User: Which surface of the bacterial plasmid maintenance system killer protein does this antibody Fv cover?

Target: MIQSFADKRTQELYSKGESKKLPSDVASRAARKLEYVNLATQLEDLKVPPGNRLHPLSGKRQGQHAISINDQWRICFRFEDGDAYDVEICDYH

Starting Fv: VH: QVQLQQSGPRLVRPSQTLSLTCAISGDSITNRANHWSWIRQSPSRGLEWLGRTYYQDRWNNDYAVSVKSRITVNPDTSRNQFTLQLNSVTPEDTALYYCARFTHEEVTFDIWGQGTLVTVSS VL: QSALTQPASVSGSPGQSITISCTGTSSKLGRLFHLSWYQQHPDKAPKVLLYEPSKRASGVSSRFSGSKSGNTASLTISGLQAEDQADYHCSSLGTLRIVVFGGGTKLTVL

Predicted starting complex, target first:
Amino acid sequence: MIQSFADKRTQELYSKGESKKLPSDVASRAARKLEYVNLATQLEDLKVPPGNRLHPLSGKRQGQHAISINDQWRICFRFEDGDAYDVEICDYH
Amino acid sequence: QVQLQQSGPRLVRPSQTLSLTCAISGDSITNRANHWSWIRQSPSRGLEWLGRTYYQDRWNNDYAVSVKSRITVNPDTSRNQFTLQLNSVTPEDTALYYCARFTHEEVTFDIWGQGTLVTVSS
Amino acid sequence: QSALTQPASVSGSPGQSITISCTGTSSKLGRLFHLSWYQQHPDKAPKVLLYEPSKRASGVSSRFSGSKSGNTASLTISGLQAEDQADYHCSSLGTLRIVVFGGGTKLTVL
């Protein structure tokens, strides 16, 4: 289950199902993907569907993973013992 | 034009194995977007998801808790089909059995087989 | 007891709008984000109508609409027609590996 968020934008989208701080198509897809993160009981659950493109992160985000929203946006998180922490909607740069 | 065609016996004796086959046309059993599922329906329990098989880097299976100890779903890539095996059946396994394509992205069963009524009786 | 609860039956007259409910019984199912609706005519396999409660599957009439509030999703059929007489099922993820169905609702068009 999601236990914490890294920013208010992500928390607001998860609780309300919408956000004015994101493009509407990104917000809709992100809400769906956040439910995947909430429902996962192990990290491997997030390998499906393939469009998630689950991968570990490096550098400043060492110990985190990401799943894709689209080519420009992703959800970053830390996953431990069936729970997700520091869940954040990020852009690719 | 995707179709699922079911086959298998309609009468099975208690304690035996129920075996059904689902042939896929218009799609590949290794299509990574889709999972190949078995669902049954009875008047007392309605629709009941049993399990699935799918290809994601390797063959994977997920099974409903209620049948996990008795069920196997096997792919056959050479024939583009998949099977249900349910061991040690009882009269409570009498149901209309469907195979169905599960679209993981949408979380839907979008293509269904025609159904096979299986009776478990002495 | 199903993790998704539906009324056993609902009835309506041609031209009316009717609503069928699907209620989750656990905290994860209470969000119902991955809820789908199916229509099943007698002696036919189910056909998907809606997913992510409010999105219509391809080729589905705009008379079918979906919503959710709290732990309840709703299927609304507007302009009810005789051919809408069928069984209606909801489904959701129980976990990412497990799918669950509601008990089904028989719609009678009078």

Reply: It covers a mostly helical face, where charged Arg32, Glu35 and Asp45 lie among the more hydrophobic Tyr36, Leu39, Val48 and Pro49. All structures and binding outcomes here are predicted, not measured. Binder residues carry H: or L: for the heavy or light chain, target residues have no prefix, and numbering is sequential along each chain.

User: What does L:His34Phe do in CDR-L1?

Reply: The histidine rests against Glu35 and Tyr36. Predicted binding is greatly improved, and the change is kept. Phenylalanine holds both contacts and also reaches Arg32 and Leu39, although H:Glu105 loses its salt bridge to Arg32. A nonpolar ring probably suits Tyr36, Leu39 and the hydrocarbon stems of their charged neighbours.

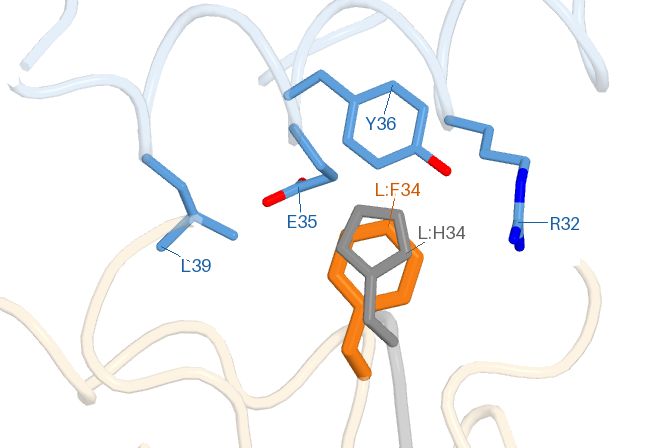
L:His34Phe beside Arg32, Glu35, Tyr36 and Leu39, with the old side chain gray, the new one orange and target residues blue. The close-ups each come from a single predicted structure, whose polar contacts are dashed; the text follows the consensus of the predictions, so the two can differ.

User: And L:Glu52Asp in CDR-L2?

Reply: The glutamate forms a salt bridge with Arg32. This candidate comes out behind the best design so far in the prediction. Aspartate keeps the bridge, but the backbone hydrogen bond from H:His104 to Arg32 disappears. The shorter acid may hold the arginine less favorably in this setting.

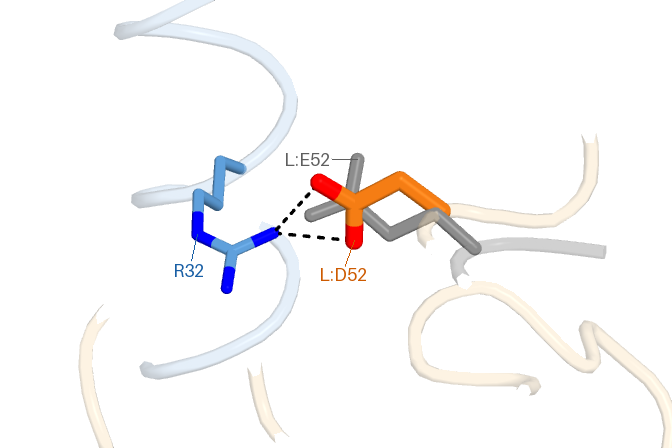
L:Glu52Asp next to Arg32.

User: What about H:His104Glu + H:Glu105Asp + L:Phe34Glu?

Reply: Both CDR-H3 residues hydrogen-bond to Arg32 through their backbones, H:His104 touches Pro49, and L:Phe34 covers Arg32, Glu35, Tyr36 and Leu39. The modelled interaction gets much weaker, with no reliable placement of the binder. An acid near Glu35 could be repelled, but no single change can be blamed.

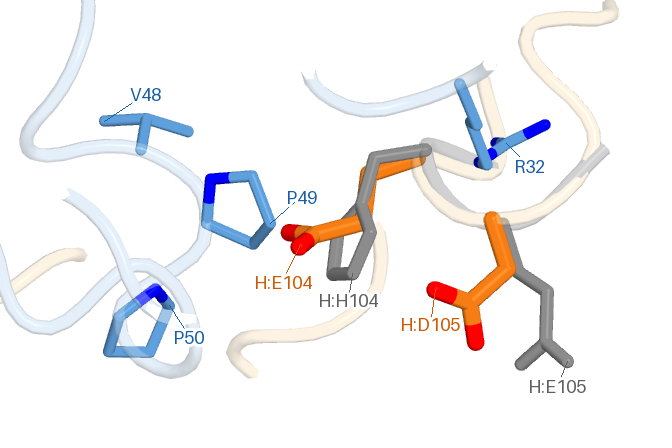
H:His104Glu + H:Glu105Asp laid onto the earlier pose, near Arg32, Val48, Pro49 and Pro50.

User: How does L:Arg31Trp fare?

Reply: The arginine lies against Tyr14 and Glu35, hydrogen-bonding to the first and forming a salt bridge with the second. Predicted binding is reduced. Tryptophan only leans on Tyr14, which suggests that bulk cannot replace those polar bonds.

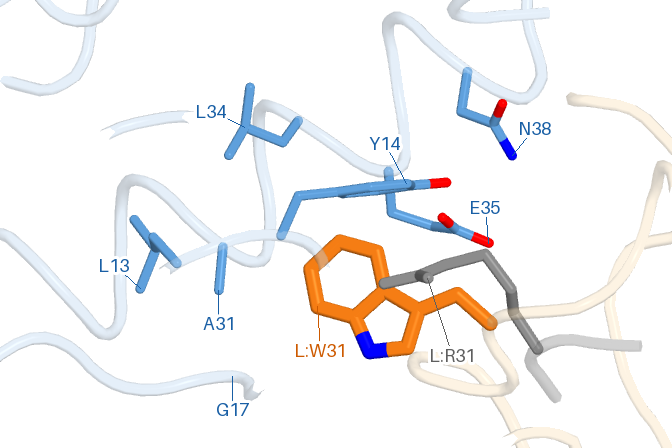
L:Arg31Trp with nearby Tyr14, Ala31, Glu35 and Asn38.

User: What happens with L:Gly30Glu?

Reply: The glycine makes no lasting contact with the target. The change is predicted to weaken binding sharply. Glutamate finds no steady partner either, and the binder sits differently. Direct contacts do not explain this, though the loop may need glycine's flexibility.

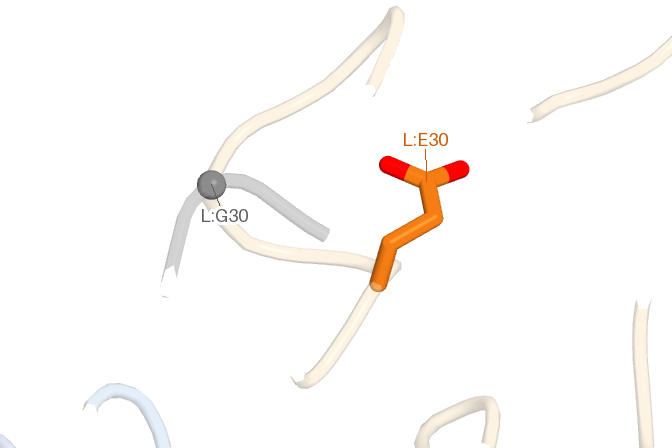
L:Gly30Glu with the old binder laid onto the new pose and no target residue close enough to draw.

User: And L:Arg31Phe?

Reply: This again replaces the arginine bonded to Tyr14 and Glu35. The candidate comes out far behind in the prediction. Phenylalanine touches Tyr14 and Ser15, while at Arg32, H:Glu105 regains its salt bridge and H:His104 loses its backbone bond. Both aromatic replacements give up the polar bonds of L:Arg31, their likely shared cost.

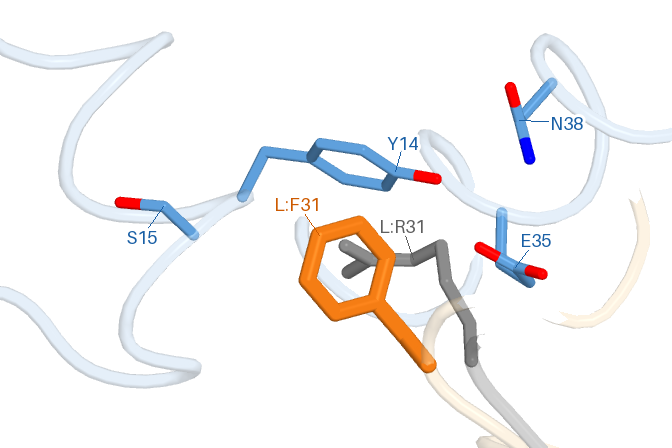
L:Arg31Phe among Tyr14, Ser15, Glu35 and Asn38.

User: What does H:His104Trp do?

Reply: The histidine touches Pro49 and bonds to Arg32 through its backbone. The modelled interaction gets stronger, making this the best design so far. Tryptophan keeps those contacts and adds Tyr36 and Val48, probably because its broad ring covers more hydrophobic surface. Elsewhere, L:Ser27 meets Met1, and L:Arg31 loses its packing against Glu35 but keeps the salt bridge.

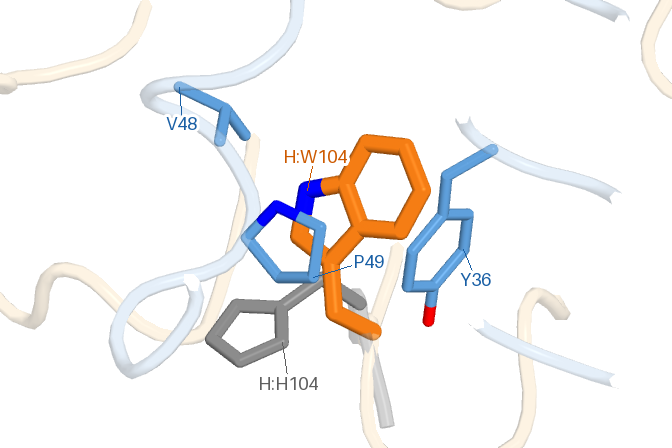
H:His104Trp beside Tyr36, Val48 and Pro49.

User: How about H:Arg32Thr in CDR-H1?

Reply: This binder arginine only grazes Pro50. Predicted binding is essentially unchanged, and the change is not kept. Threonine grazes Pro50 too, so the position appears peripheral.

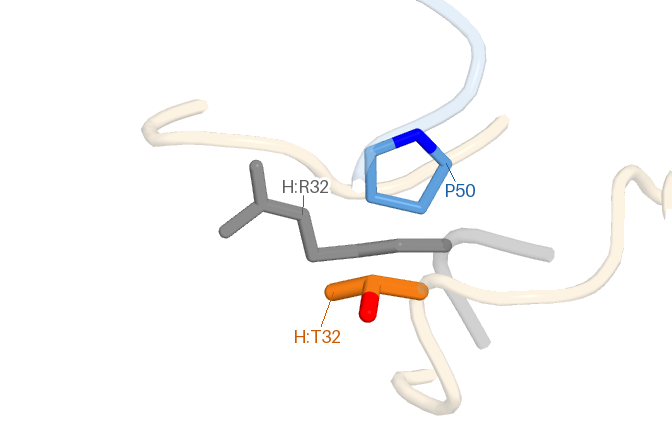
H:Arg32Thr near Pro50.

User: What comes of H:Tyr54Phe + L:Ser27Lys + L:Leu96Phe?

Reply: H:Tyr54 brushes Val48, L:Ser27 touches Met1, and L:Leu96 in CDR-L3 nestles among Tyr36, Leu39, Ala40 and Asp45. Together, the changes are predicted to weaken binding. H:Phe54 engages Val48 more fully, L:Lys27 only skims Met1, and L:Phe96 trades Ala40 for Val48 while keeping its backbone bond to Leu39. The ring may fit leucine's niche less well, but its effect is not isolated.

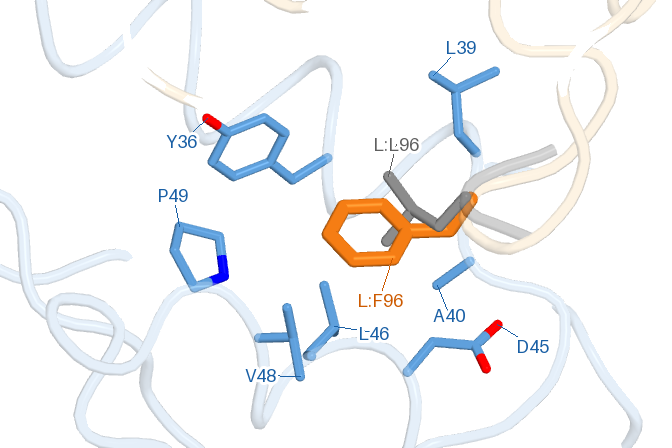
L:Leu96Phe amid Tyr36, Leu39, Ala40, Asp45 and Val48.

User: And H:Thr108Ser + L:Lys28Arg + L:Gly30Ser?

Reply: Of these, only L:Lys28 has a steady target contact, with Met1. Predicted binding is greatly reduced. The pose shifts, and none of the new residues holds onto the target. The earlier replacement of L:Gly30 also moved the binder, so losing that glycine is a plausible cause.

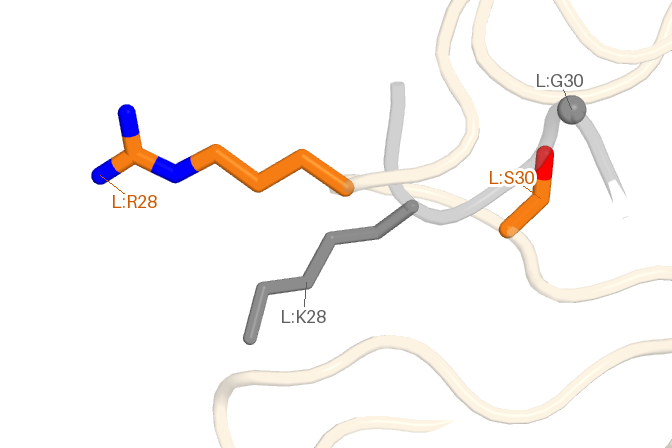
L:Lys28Arg + L:Gly30Ser with the old binder laid onto the new pose and no target residue within drawing range.

User: What about L:Ser27Ala?

Reply: The serine sits against Met1. The candidate comes out about level in the prediction, so serine stays. Alanine makes the same contact, suggesting that the hydroxyl adds little.

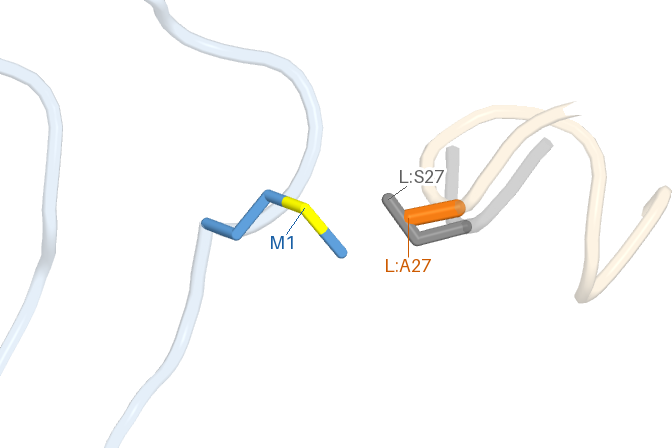
L:Ser27Ala next to Met1.

User: How does L:Phe33Gln fare?

Reply: The ring lies across Ala31, Arg32 and Glu35. The modelled interaction gets far weaker. Glutamine still touches Arg32 and Glu35 and gains a backbone hydrogen bond to Glu35, but loses Ala31. H:Gln56 also leaves Val48, L:Lys28 leaves Met1, and L:Arg31 loses a bond to Tyr14. The flat ring probably helps seat the wider interface.

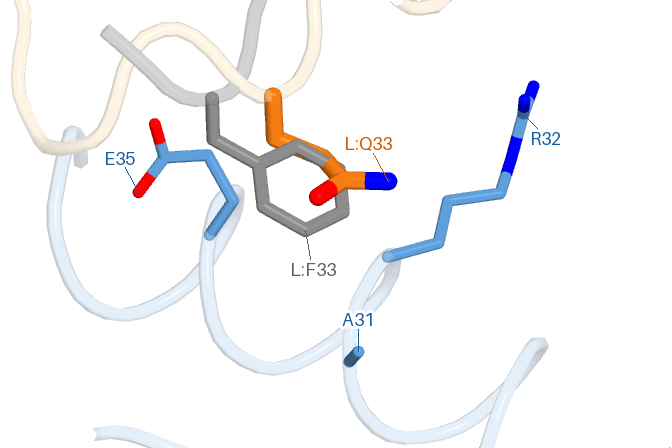
L:Phe33Gln beside Ala31, Arg32 and Glu35.

User: What happens with L:Lys28Phe + L:Phe34Arg + L:Glu52Asp?

Reply: L:Lys28 touches Met1, L:Phe34 covers the patch around Tyr36, and L:Glu52 pairs with Arg32. This candidate falls far behind in the prediction, and its pose is too uncertain to assign contacts. Putting a positive charge near Arg32 in place of a nonpolar ring may be costly, though the other changes could contribute.

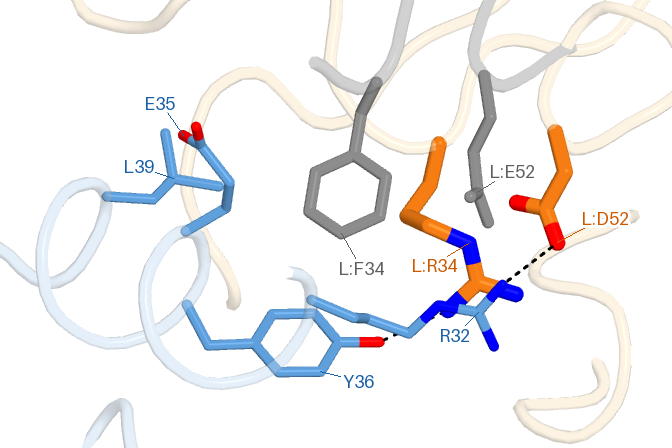
L:Phe34Arg + L:Glu52Asp with Arg32, Glu35, Tyr36 and Leu39.

User: And H:Ala33Glu + L:Lys28Arg + L:Gly94Leu?

Reply: H:Ala33 brushes Pro50, L:Lys28 rests on Met1, and L:Gly94 skims Leu39. Predicted binding is improved, and all three changes are carried forward. The new residues make much the same contacts, while L:Ser27 eases away from Met1, so the contacts do not explain the gain. L:Lys28Arg is at least tolerated here, which adds to the suspicion about L:Gly30Ser in the earlier combination.

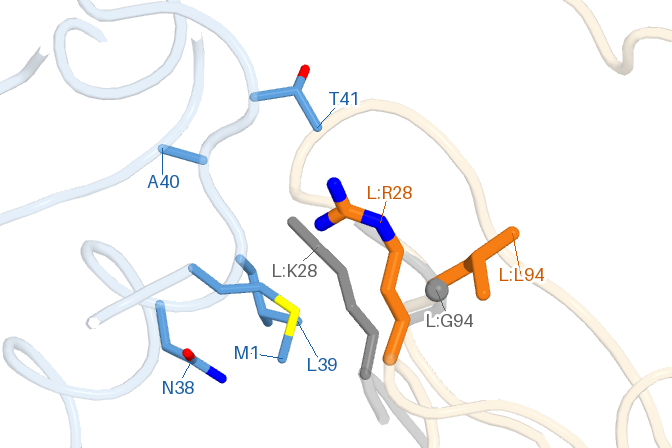
L:Lys28Arg + L:Gly94Leu near Met1, Asn38, Leu39, Ala40 and Thr41.

User: What does L:Glu52Asp do on this background?

Reply: The glutamate lies against Arg32 and forms a salt bridge with it. Predicted binding is about unchanged, and glutamate stays. Aspartate keeps only the bridge, and H:Trp104 loses its backbone bond to Arg32. The equivalent bond also vanished in the earlier candidate with this change alone, so its loss need not be costly, and the surrounding residues seem to matter.

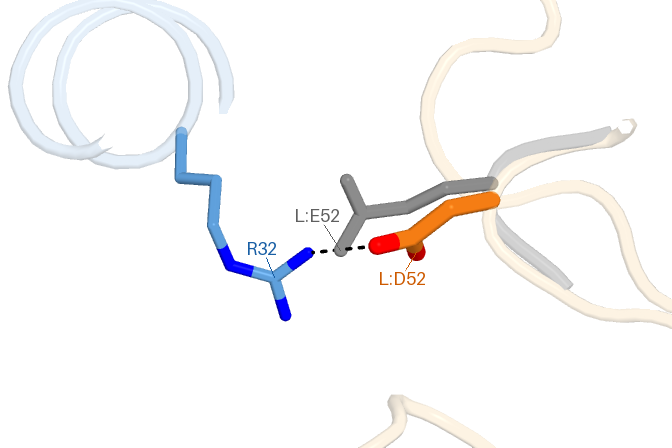
L:Glu52Asp beside Arg32.

User: How about L:Ser27Trp + L:Arg31Phe + L:Phe34Leu?

Reply: L:Ser27 grazes Met1, L:Arg31 bonds to Tyr14 and Glu35, and L:Phe34 spans Arg32, Glu35, Tyr36 and Leu39. The modelled interaction gets weaker. L:Trp27 has no steady partner, L:Phe31 merely brushes Glu35, and L:Leu34 reaches only Glu35 and Tyr36. Lost polar bonds and reduced coverage of the helix may both contribute.

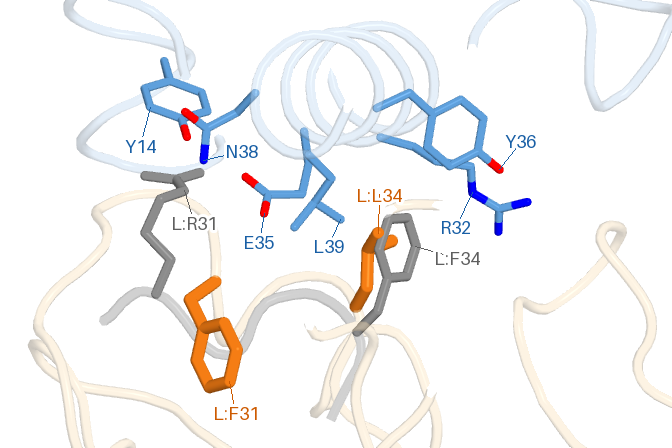
L:Phe34Leu + L:Arg31Phe with Tyr14, Arg32, Glu35, Tyr36 and Leu39.

User: Which design is best overall, and what does this target want from a binder?

Reply: The best carries H:Ala33Glu + H:His104Trp + L:Lys28Arg + L:His34Phe + L:Gly94Leu. It comes out far ahead of the start in the prediction, with a confidently modelled interface.

Its sequence: VH: QVQLQQSGPRLVRPSQTLSLTCAISGDSITNRENHWSWIRQSPSRGLEWLGRTYYQDRWNNDYAVSVKSRITVNPDTSRNQFTLQLNSVTPEDTALYYCARFTWEEVTFDIWGQGTLVTVSS VL: QSALTQPASVSGSPGQSITISCTGTSSRLGRLFFLSWYQQHPDKAPKVLLYEPSKRASGVSSRFSGSKSGNTASLTISGLQAEDQADYHCSSLLTLRIVVFGGGTKLTVL

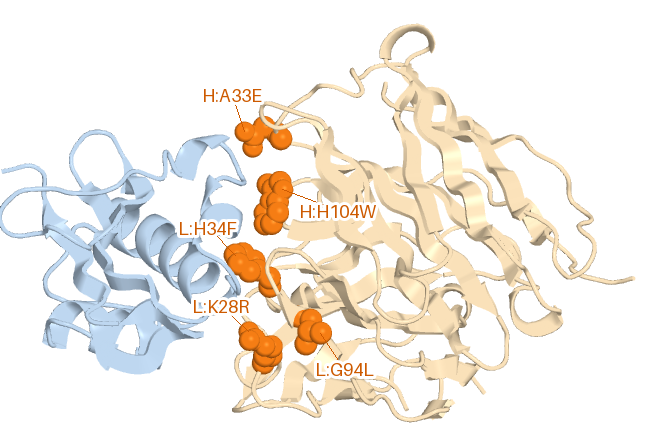
The whole final complex, with the target pale blue, the binder pale orange and side chains that differ from the start as orange spheres.

The predictions favor aromatic rings at the centre: L:Phe33 and L:Phe34 along the helix bearing Arg32 and Glu35, and H:Trp104 over Tyr36, Val48 and Pro49. Around them they favor complementary charges, with L:Arg31 reaching Glu35 and Tyr14, and L:Glu52 facing Arg32, where aspartate is at best equal. L:Leu96 against Leu39 and Ala40, and L:Arg97 paired with Asp45, extend the modelled interface, though neither is varied alone.

Edge positions such as H:Arg32 and L:Ser27 tolerate the smaller side chains tried. The predictions argue against replacing L:Gly30, exchanging L:Arg31 for an aromatic, or making L:Phe33 polar. Charges in place of L:Phe34 also look unfavorable, although that evidence comes only from combined changes.